Sequence variants of an antibody Fv against the DNA 3'-5' helicase of Gammaproteobacteria

The target is the DNA 3'-5' helicase from Gammaproteobacteria, possibly a single domain of it: MIANCSPNYAKLRKSIADESNVPPYVVFNDATLIEMAEQMPITASEMLSVNGVGMRKLERFGKPFMALIRAHVDGDDEE

The starting antibody, an Fv made of one heavy and one light variable domain, is the first baseline: VH: EVQLQQSGAELVRPGALVKLSCKASGFTFTKSVMHWVKQRPEQGLEWIGRIMPRVGKTIYDPKFQGKASITADTSSNTAYLQLSSLTSEDTAVYYCARQDLSSLYGYLDYWGQGTSVTVSS VL: DIQMTQSPASLSVSVGETVTITCRASENLNNSLAWYQQKQGKSPQLLVYAASNLADGVPSRFSGSGSGTQYSLKINSLQSEDFGNYYCQHNSHNGFITFGGGTKLEIK

The predicted pose of the binder on its target:
């Protein structure tokens, strides 16, 4: 059960990293994205419990990832 | 208008099993997280667990592991709470409550009317 | 698990008075704290979310404040319909919900 670091998570990370002019691991490393995919954190408190997610990274990068997780949870990411 | 309509009162014997229902209307059921909360007579609120209806993912307070089972049926917009091996400690009012999936904070904005469960010999 | 201590456990006050109820946590809640009112024989109803935001339809005499480990609910100019029980609530990591022990607000 390698939580797939889904292609969508990796693509989102790359897009944010490119826009912010930082390497992808500065956004979130692979282990962090795997934990997100497994835990499906949908609130700020839940996101902060994920290893590698602190207040600074949550403020800078968290919203797009929570939106992606919520779309999966509600079924909007199908097709 | 958001509504959570819960099933009627239950009078059951010790050792029995009961399944409570909570029918949602006025919002998109799959865009919610559904919670169950216990309140014993003259006592406070005790969180049981939650379900994400679309994916079926559940989380339980450890006190209710093995006691409670939460399910959801997206075709009928209904969440369920099953309680097994009932004892007098299970006599309580049980509430379902909604968390909007898009909310940044985990709070319960709408509550059902509650279902009274009485366990008597 | 996060420990939540709500105080006072009960309070006897007159209509028109100002009341403050406090919720203290064992760790920083990052403003993930809500307040609920439960009138006798009724379901809980959301009053405040995210520490200080009033839910729709809640009278402006209610207000929430606080940060970190300590949060308060204030009721200015108490009305007869405000008597009942009040609970604070936090959504912690892993999706768990913790409620405070409650405060019973009674007519003096």
């Amino acid at each position: 059960m390698i939580a797939n670091c889904s292609p969508n998570y990796a693509k989102l990370r790359k897009s944010i990293a490119d826009e912010s002019n930082v390497p992808p691991y500065v956004v979130f490393n692979d282990a962090t994205l795997i934990e997100m995919a497994e835990q499906m954190p949908i609130t700020a408190s839940e996101m902060l419990s994920v290893n590698g997610v602190g207040m600074r990274k949550l403020e800078r990068f968290g919203k797009p990832f929570m939106a992606l997780i919520r779309a999966h949870v509600d079924g909007d990411d199908e097709e | 208008e958001v509504q959570l309509q819960q099933s009627g009162a239950e009078l059951v014997r010790p050792g029995a099993l009961v399944k409570l229902s909570c029918k949602a209307s006025g919002f998109t059921f799959t865009k919610s997280v559904m919670h169950w909360v216990k309140q014993r007579p003259e006592q406070g609120l005790e969180w049981i667990g939650r379900i994400m209806p679309r994916v079926g993912k559940t989380i339980y307070d450890p006190k209710f592991q093995g006691k409670a089972s939460i399910t959801a049926d997206t075709s009928s917009n209904t969440a369920y709470l099953q309680l097994s091996s009932l004892t007098s400690e299970d006599t309580a009012v049980y509430y379902c409550a909604r968390q909007d999936l898009s909310s940044l904070y985990g709070y319960l904005d709408y509550w059902g009317q509650g279902t009274s469960v009485t366990v008597s010999s | 698990d996060i420990q939540m201590t709500q105080s006072p456990a009960s309070l006897s006050v007159s209509v028109g008075e100002t009341v403050t109820i406090t919720c203290r946590a064992s760790e920083n809640l990052n403003n993930s704290l809500a307040w609920y009112q439960q009138k006798q024989g009724k379901s809980p109803q959301l009053l405040v979310y995210a520490a200080s935001n009033l839910a729709d339809g809640v009278p402006s005499r209610f207000s929430g404040s606080g940060s970190g480990t300590q949060y308060s609910l204030k009721i200015n100019s108490l009305q007869s319909e405000d008597f009942g029980n009040y609970y604070c609530q936090h959504n912690s990591h892993n999706g768990f919900i913790t409620f405070g022990g409650g405060t019973k607000l009674e007519i003096k």

Structures and binding outcomes alike are computed here, and none has been measured. Residues are counted sequentially along each chain; H: and L: mark the antibody's heavy and light chains, and residues without a prefix belong to the target.

The first variant combines H:R54→K in CDR-H2 with L:H93→S in CDR-L3. In the baseline, H:R54 lies against V73, D74 and G75 and forms a salt bridge with E78, while L:H93 packs against S49. If the binder is given both substitutions, it will likely bind the target worse, so neither is kept. The model places neither new side chain with confidence. Lysine keeps the positive charge but lacks arginine's broad, flat end, and serine is much smaller than histidine; either change may cost contact, and the pair cannot be separated.

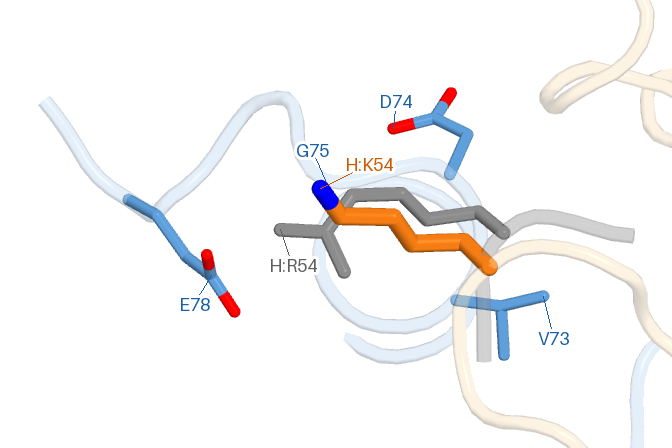
Close-up of H:R54→K near target residues V73, D74, G75 and E78, with the old side chain gray, the new one orange and the target blue. These views use one predicted model apiece and draw its polar contacts as dashes; the text goes by what most predictions agree on, which may be fewer bonds.

The next variant joins H:Y105→G in CDR-H3 to L:N30→V in CDR-L1. Both original residues sit at the margin of the interface, H:Y105 just reaching T43 and L:N30 lightly touching L48 and M55. Regarding the target, this double variant is predicted to be a worse binder than the baseline, which stays unchanged. Neither new residue has a reliable modelled position. Glycine removes an entire aromatic side chain and frees the loop, which may contribute, but the share of each substitution is unknown.

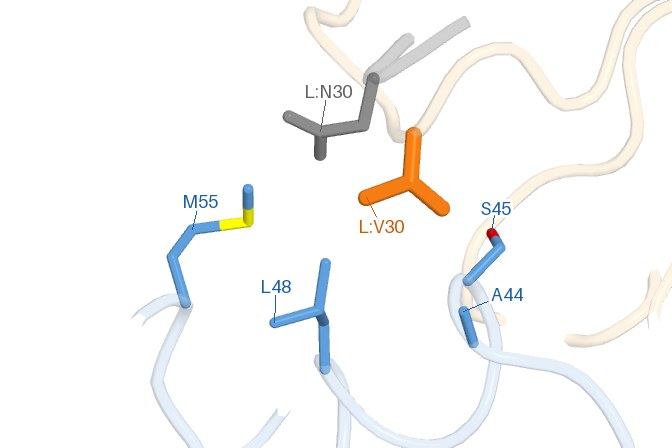
Close-up of L:N30→V near target residues A44, S45, L48 and M55.

H:K57→R in CDR-H2 is then paired with L:G95→A in CDR-L3. H:K57 packs on M40, and L:G95 makes only slight contact with E46. Adding the two substitutions to the binder should make binding no different, and the starting design remains the baseline. In the model, the H:R57 side chain hydrogen-bonds to the backbone of E38, L:A95 packs on E46, and the unchanged L:N91 gains a hydrogen bond to E46. The conserved positive charge at H:57 probably helps keep the change mild.

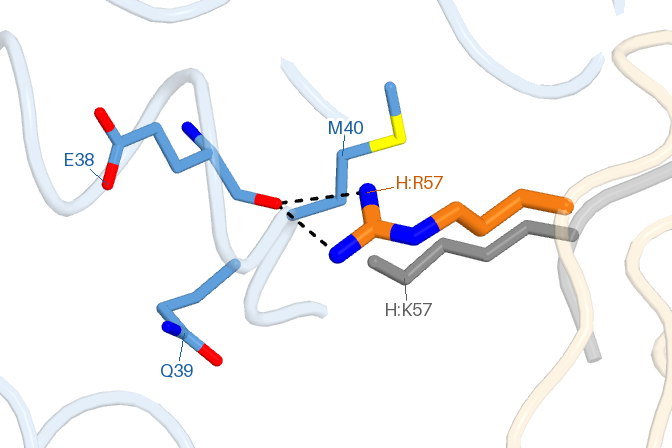
Close-up of H:K57→R near target residues E38, Q39 and M40.

H:S102→W is a single substitution in CDR-H3. The backbone of H:S102 hydrogen-bonds to R70, and its small side chain adds no listed contact. If the binder is given H:S102→W, it will likely bind the target no differently; the serine stays in the baseline. The tryptophan packs on A67, R70 and A71 and hydrogen-bonds to D74, while L:N30 now packs on M55. The backbone bond to R70 is no longer listed, so the new contacts may simply offset its loss.

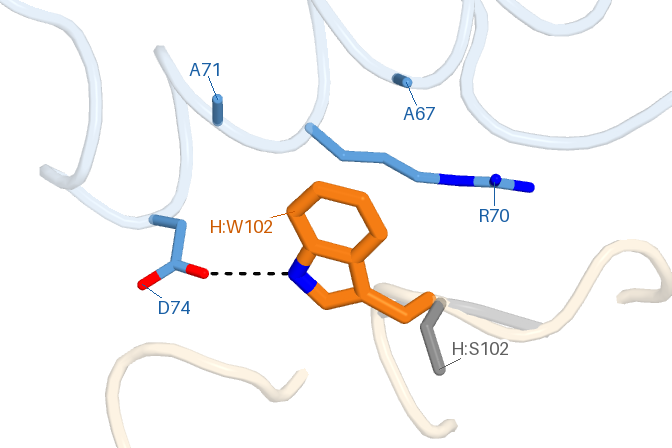
Close-up of H:S102→W near target residues A67, R70, A71 and D74.

L:N91→D changes a CDR-L3 residue whose side chain hydrogen-bonds to T43 and whose backbone hydrogen-bonds to S45. Regarding the target, the L:N91→D variant is predicted to be as good a binder as the baseline, which is left as it was. The backbone bond to S45 persists, the bond to T43 disappears, and H:K57 gains a hydrogen bond to the backbone of Q39. Aspartate is nearly the same size and shape as asparagine, which may be why the loop tolerates it.

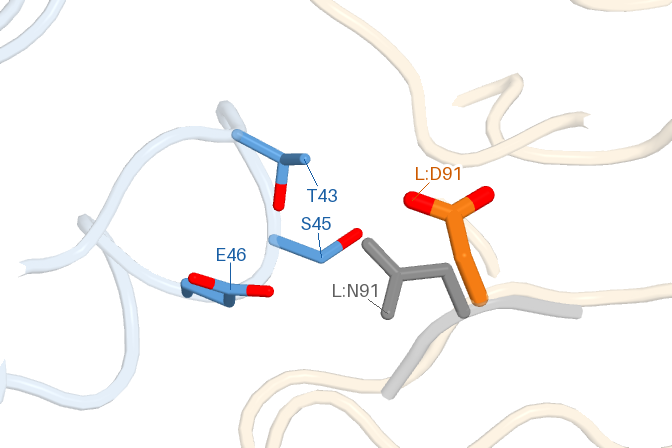
Close-up of L:N91→D near target residues T43, S45 and E46.

H:S102→E returns to the CDR-H3 serine whose backbone bonds to R70. Adding this substitution to the binder should make binding no different, and it is not carried forward. The glutamate sits close to D74, another negative charge, and the backbone bond to R70 is absent from the modelled contacts. Like charges repel, yet the predicted effect is negligible, perhaps because the longer side chain can turn away.

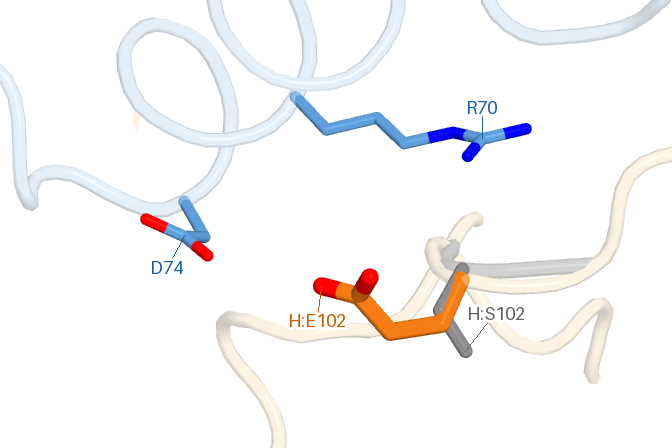
Close-up of H:S102→E near target residues R70 and D74.

L:S92→D places an acid in CDR-L3, where the original serine lightly touches S45 and E46. If the binder is given L:S92→D, it will likely bind the target worse, so the serine is retained. The aspartate is not confidently positioned, but a negative charge introduced beside E46 would be expected to meet repulsion.

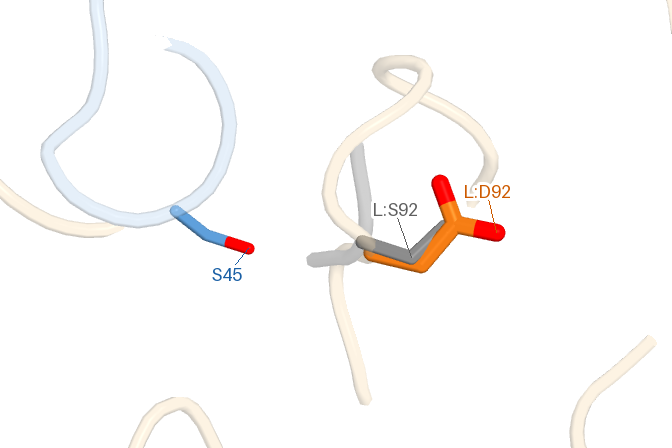
Close-up of L:S92→D near target residue S45.

H:K31→N alters CDR-H1. H:K31 packs on D74 and forms salt bridges with both D74 and D76, joining the end of a target helix to the loop that follows. Regarding the target, the H:K31→N variant is predicted to be a worse binder than the baseline, and lysine stays. No dependable contacts are modelled for the asparagine. It is polar but uncharged and shorter, so it cannot replace those salt bridges, the likeliest reason for the decline.

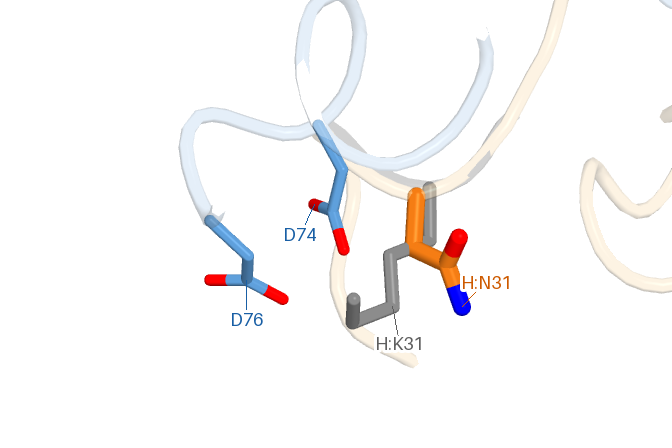
Close-up of H:K31→N near target residues D74 and D76.

H:L101→Y concerns a CDR-H3 leucine that packs on I42, R70, V73 and D74 while its backbone hydrogen-bonds to R70. Adding H:L101→Y to the binder should make binding much weaker, and the baseline keeps its leucine. The tyrosine's placement is uncertain. Its ring is bulkier and carries a polar hydroxyl, so it probably fits poorly where a compact, greasy side chain was enclosed.

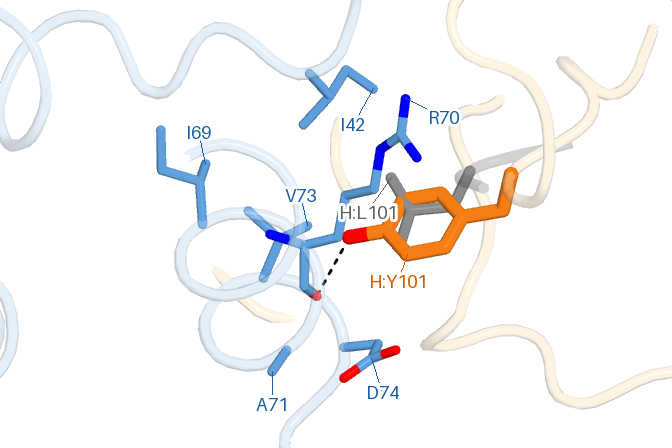
Close-up of H:L101→Y near target residues I42, I69, R70, A71, V73 and D74.

H:S102→I again alters the residue whose backbone bonds to R70, this time with a branched hydrocarbon side chain. If the binder is given H:S102→I, it will likely bind the target worse, so this change is also set aside. The isoleucine has no confident position in the model. Greasiness alone cannot be the explanation, since tryptophan is tolerated here, and the contacts do not settle the matter.

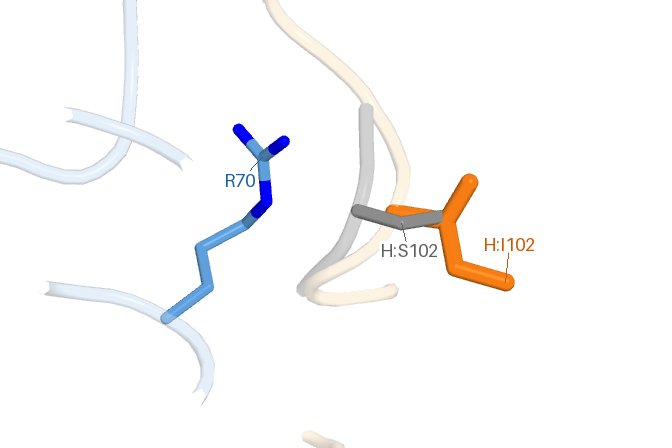
Close-up of H:S102→I near target residue R70.

H:V33→G removes a CDR-H1 side chain that makes only slight contact with I42. Regarding the target, the H:V33→G variant is predicted to be a far worse binder than the baseline, where the valine remains. The glycine is not placed reliably. So small a contact does not account for so large an effect; the loop may instead lose rigidity, because glycine is the most flexible residue.

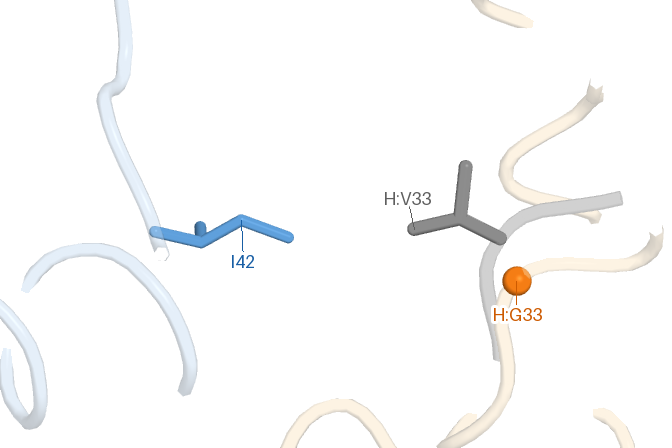
Close-up of H:V33→G near target residue I42.

L:N91→T revisits the CDR-L3 asparagine that bonds to T43 through its side chain and to S45 through its backbone. Adding L:N91→T to the binder should make binding much weaker, and asparagine is kept. The threonine cannot be placed with confidence. It can still hydrogen-bond, but it is shorter and branched, whereas aspartate, which was tolerated, closely matches asparagine in shape. Shape therefore seems to matter here.

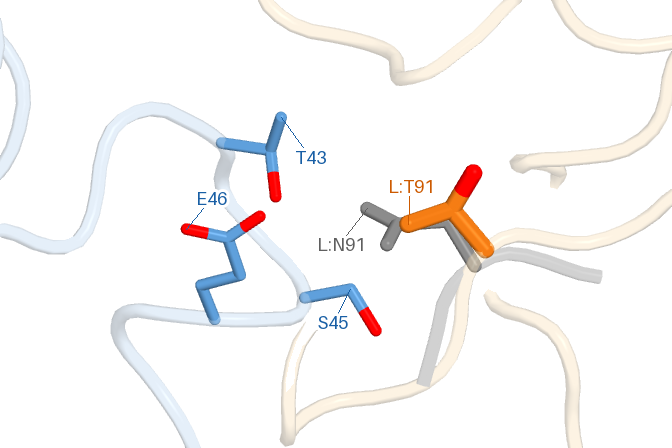
Close-up of L:N91→T near target residues T43, S45 and E46.

H:Y105→H exchanges one aromatic residue for another at the CDR-H3 position that just reaches T43. If the binder is given H:Y105→H, it will likely bind the target no differently, and tyrosine stays in the baseline. The histidine makes the same slight contact with T43, in keeping with the similar flat, aromatic character of the two side chains.

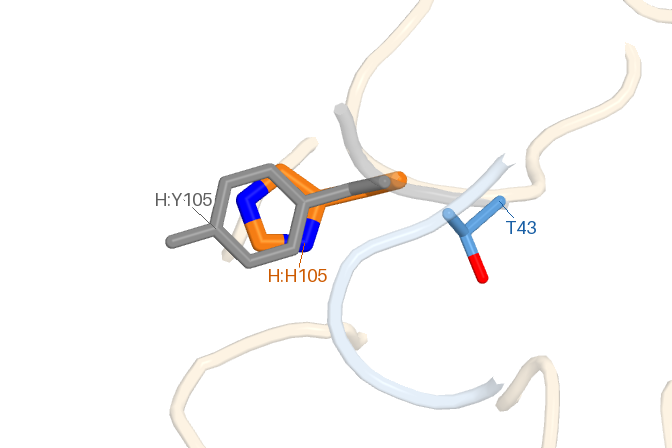
Close-up of H:Y105→H near target residue T43.

H:R50→Y in CDR-H2 is next combined with L:N30→D in CDR-L1. H:R50 forms a salt bridge with E46, and L:N30 lightly touches L48 and M55. Regarding the target, this double variant is predicted to be a far worse binder than the baseline, and both substitutions are dropped. Neither new residue is confidently modelled. Tyrosine cannot supply the positive charge that faced E46, a plausible cause, though the effect of L:N30→D is not isolated.

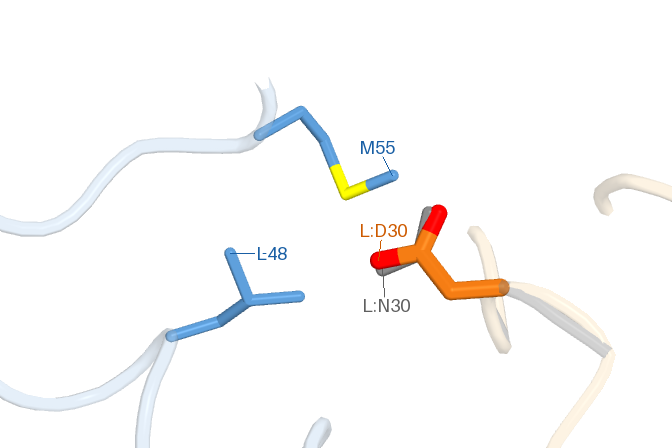
Close-up of L:N30→D near target residues L48 and M55, with the variant laid onto the earlier design's pose.

H:K31→Y in CDR-H1 is paired with H:L101→I in CDR-H3. The lysine holds D74 and D76 through salt bridges, and the leucine packs on I42, R70, V73 and D74 while its backbone bonds to R70. Adding both substitutions to the binder should make binding much weaker, so the baseline is again unchanged. The model gives no trustworthy position for either residue. Losing the lysine's charge probably hurts, as with H:K31→N, but the contribution of isoleucine remains open.

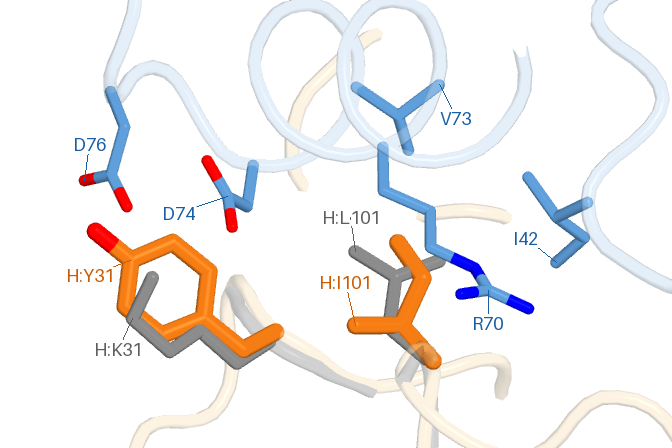
Close-up of H:K31→Y and H:L101→I near target residues I42, R70, V73, D74 and D76, with the variant laid onto the earlier design's pose.

L:S32→A removes a CDR-L1 hydroxyl that hydrogen-bonds to S45. If the binder is given L:S32→A, it will likely bind the target no differently, and the serine is left in place. The alanine only grazes S45, so this hydrogen bond appears to contribute little to the predicted binding.

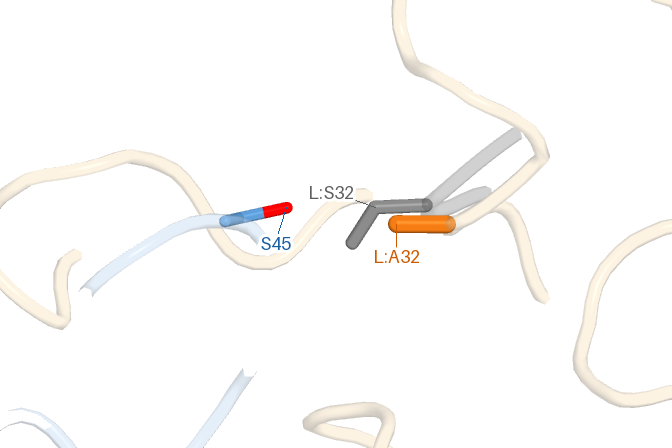
Close-up of L:S32→A near target residue S45.

H:R54→H returns to the CDR-H2 arginine that packs on V73, D74 and G75 and forms a salt bridge with E78. Regarding the target, the H:R54→H variant is predicted to be a far better binder than the baseline, and it becomes the new baseline. The histidine keeps the packing on V73, D74 and G75, adds packing on E78, and has a hydrogen bond to E78 in place of the salt bridge. Its compact, flat ring may suit this surface better than a long, flexible chain.

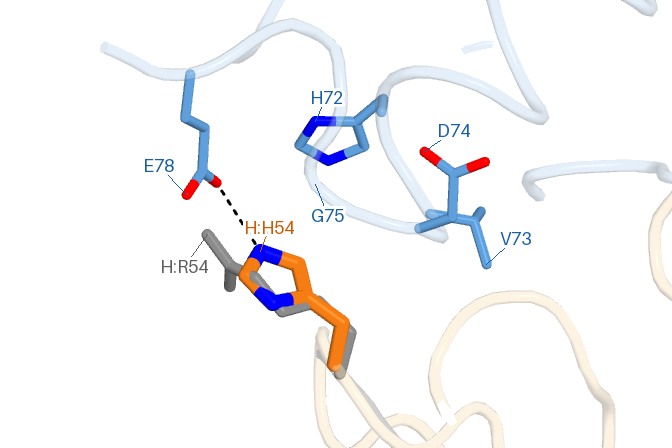
Close-up of H:R54→H near target residues H72, V73, D74, G75 and E78.

With H:H54 in place, H:S102→D is combined with H:L104→Y, both in CDR-H3. H:S102 bonds to R70 through its backbone; H:L104 packs on A44 and M66 and shares a backbone-to-backbone hydrogen bond with A44. Adding both substitutions to the binder should make binding tighter, and both are carried forward. The backbone bonds to R70 and A44 persist, and H:Y104 also packs on K63. H:D102 sits near the like-charged D74, and L:H93 loses a backbone hydrogen bond to S49. The tyrosine's wider contact is a likely source of the gain, but the two changes were not tested apart.

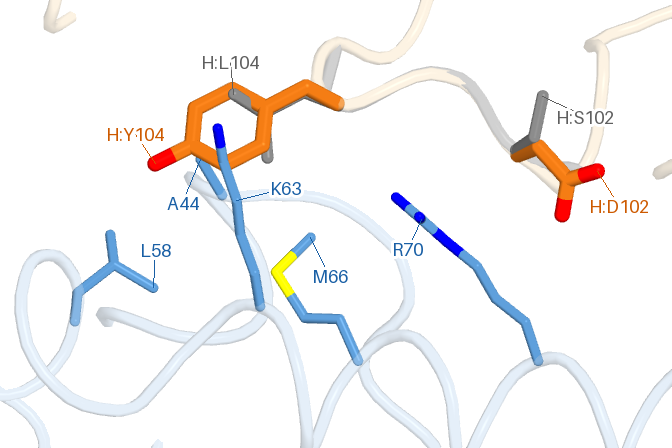
Close-up of H:S102→D and H:L104→Y near target residues A44, L58, K63, M66 and R70.

The best design overall carries H:R54→H, H:S102→D and H:L104→Y, and is predicted to bind far better than the starting antibody, with moderate confidence in its modelled interface: VH: EVQLQQSGAELVRPGALVKLSCKASGFTFTKSVMHWVKQRPEQGLEWIGRIMPHVGKTIYDPKFQGKASITADTSSNTAYLQLSSLTSEDTAVYYCARQDLDSYYGYLDYWGQGTSVTVSS VL: DIQMTQSPASLSVSVGETVTITCRASENLNNSLAWYQQKQGKSPQLLVYAASNLADGVPSRFSGSGSGTQYSLKINSLQSEDFGNYYCQHNSHNGFITFGGGTKLEIK

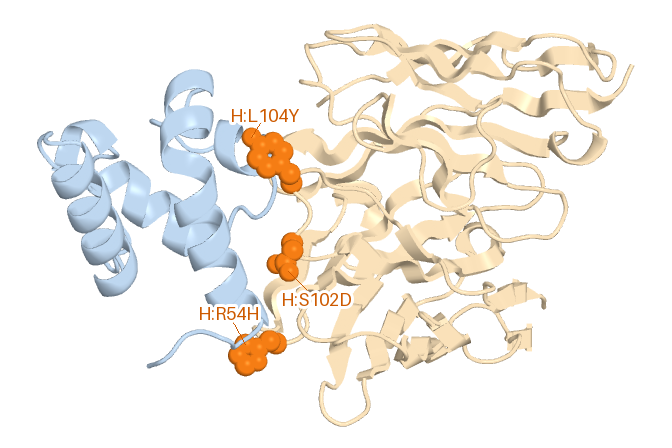
The whole final complex, with the target pale blue, the binder pale orange, and the side chains that differ from the start shown as orange spheres.

Taken together, the predictions favor a binder that meets this target's acidic patches with positive charge and its greasy helix surface with well-fitted side chains. Lysine at H:31 suits D74 and D76, and arginine at H:50 probably suits E46, though its replacement was tested only alongside another change. Leucine at H:101 fills the space among I42, R70, V73 and D74, where tyrosine is strongly disfavored. At H:54, histidine is favored over arginine against V73, D74 and G75, while lysine looks unpromising but was tried only in a pair. Tyrosine at H:104 is promising beside A44, K63 and M66, with the same reservation. L:91 calls for asparagine or the similarly shaped aspartate, not threonine. H:102 accepts serine, tryptophan or glutamate, and aspartate within the improved pair, but not isoleucine. H:105 tolerates tyrosine or histidine, and L:32 tolerates the loss of its hydroxyl. The predictions advise against glycine at H:33 and a new acid at L:92, close to E46.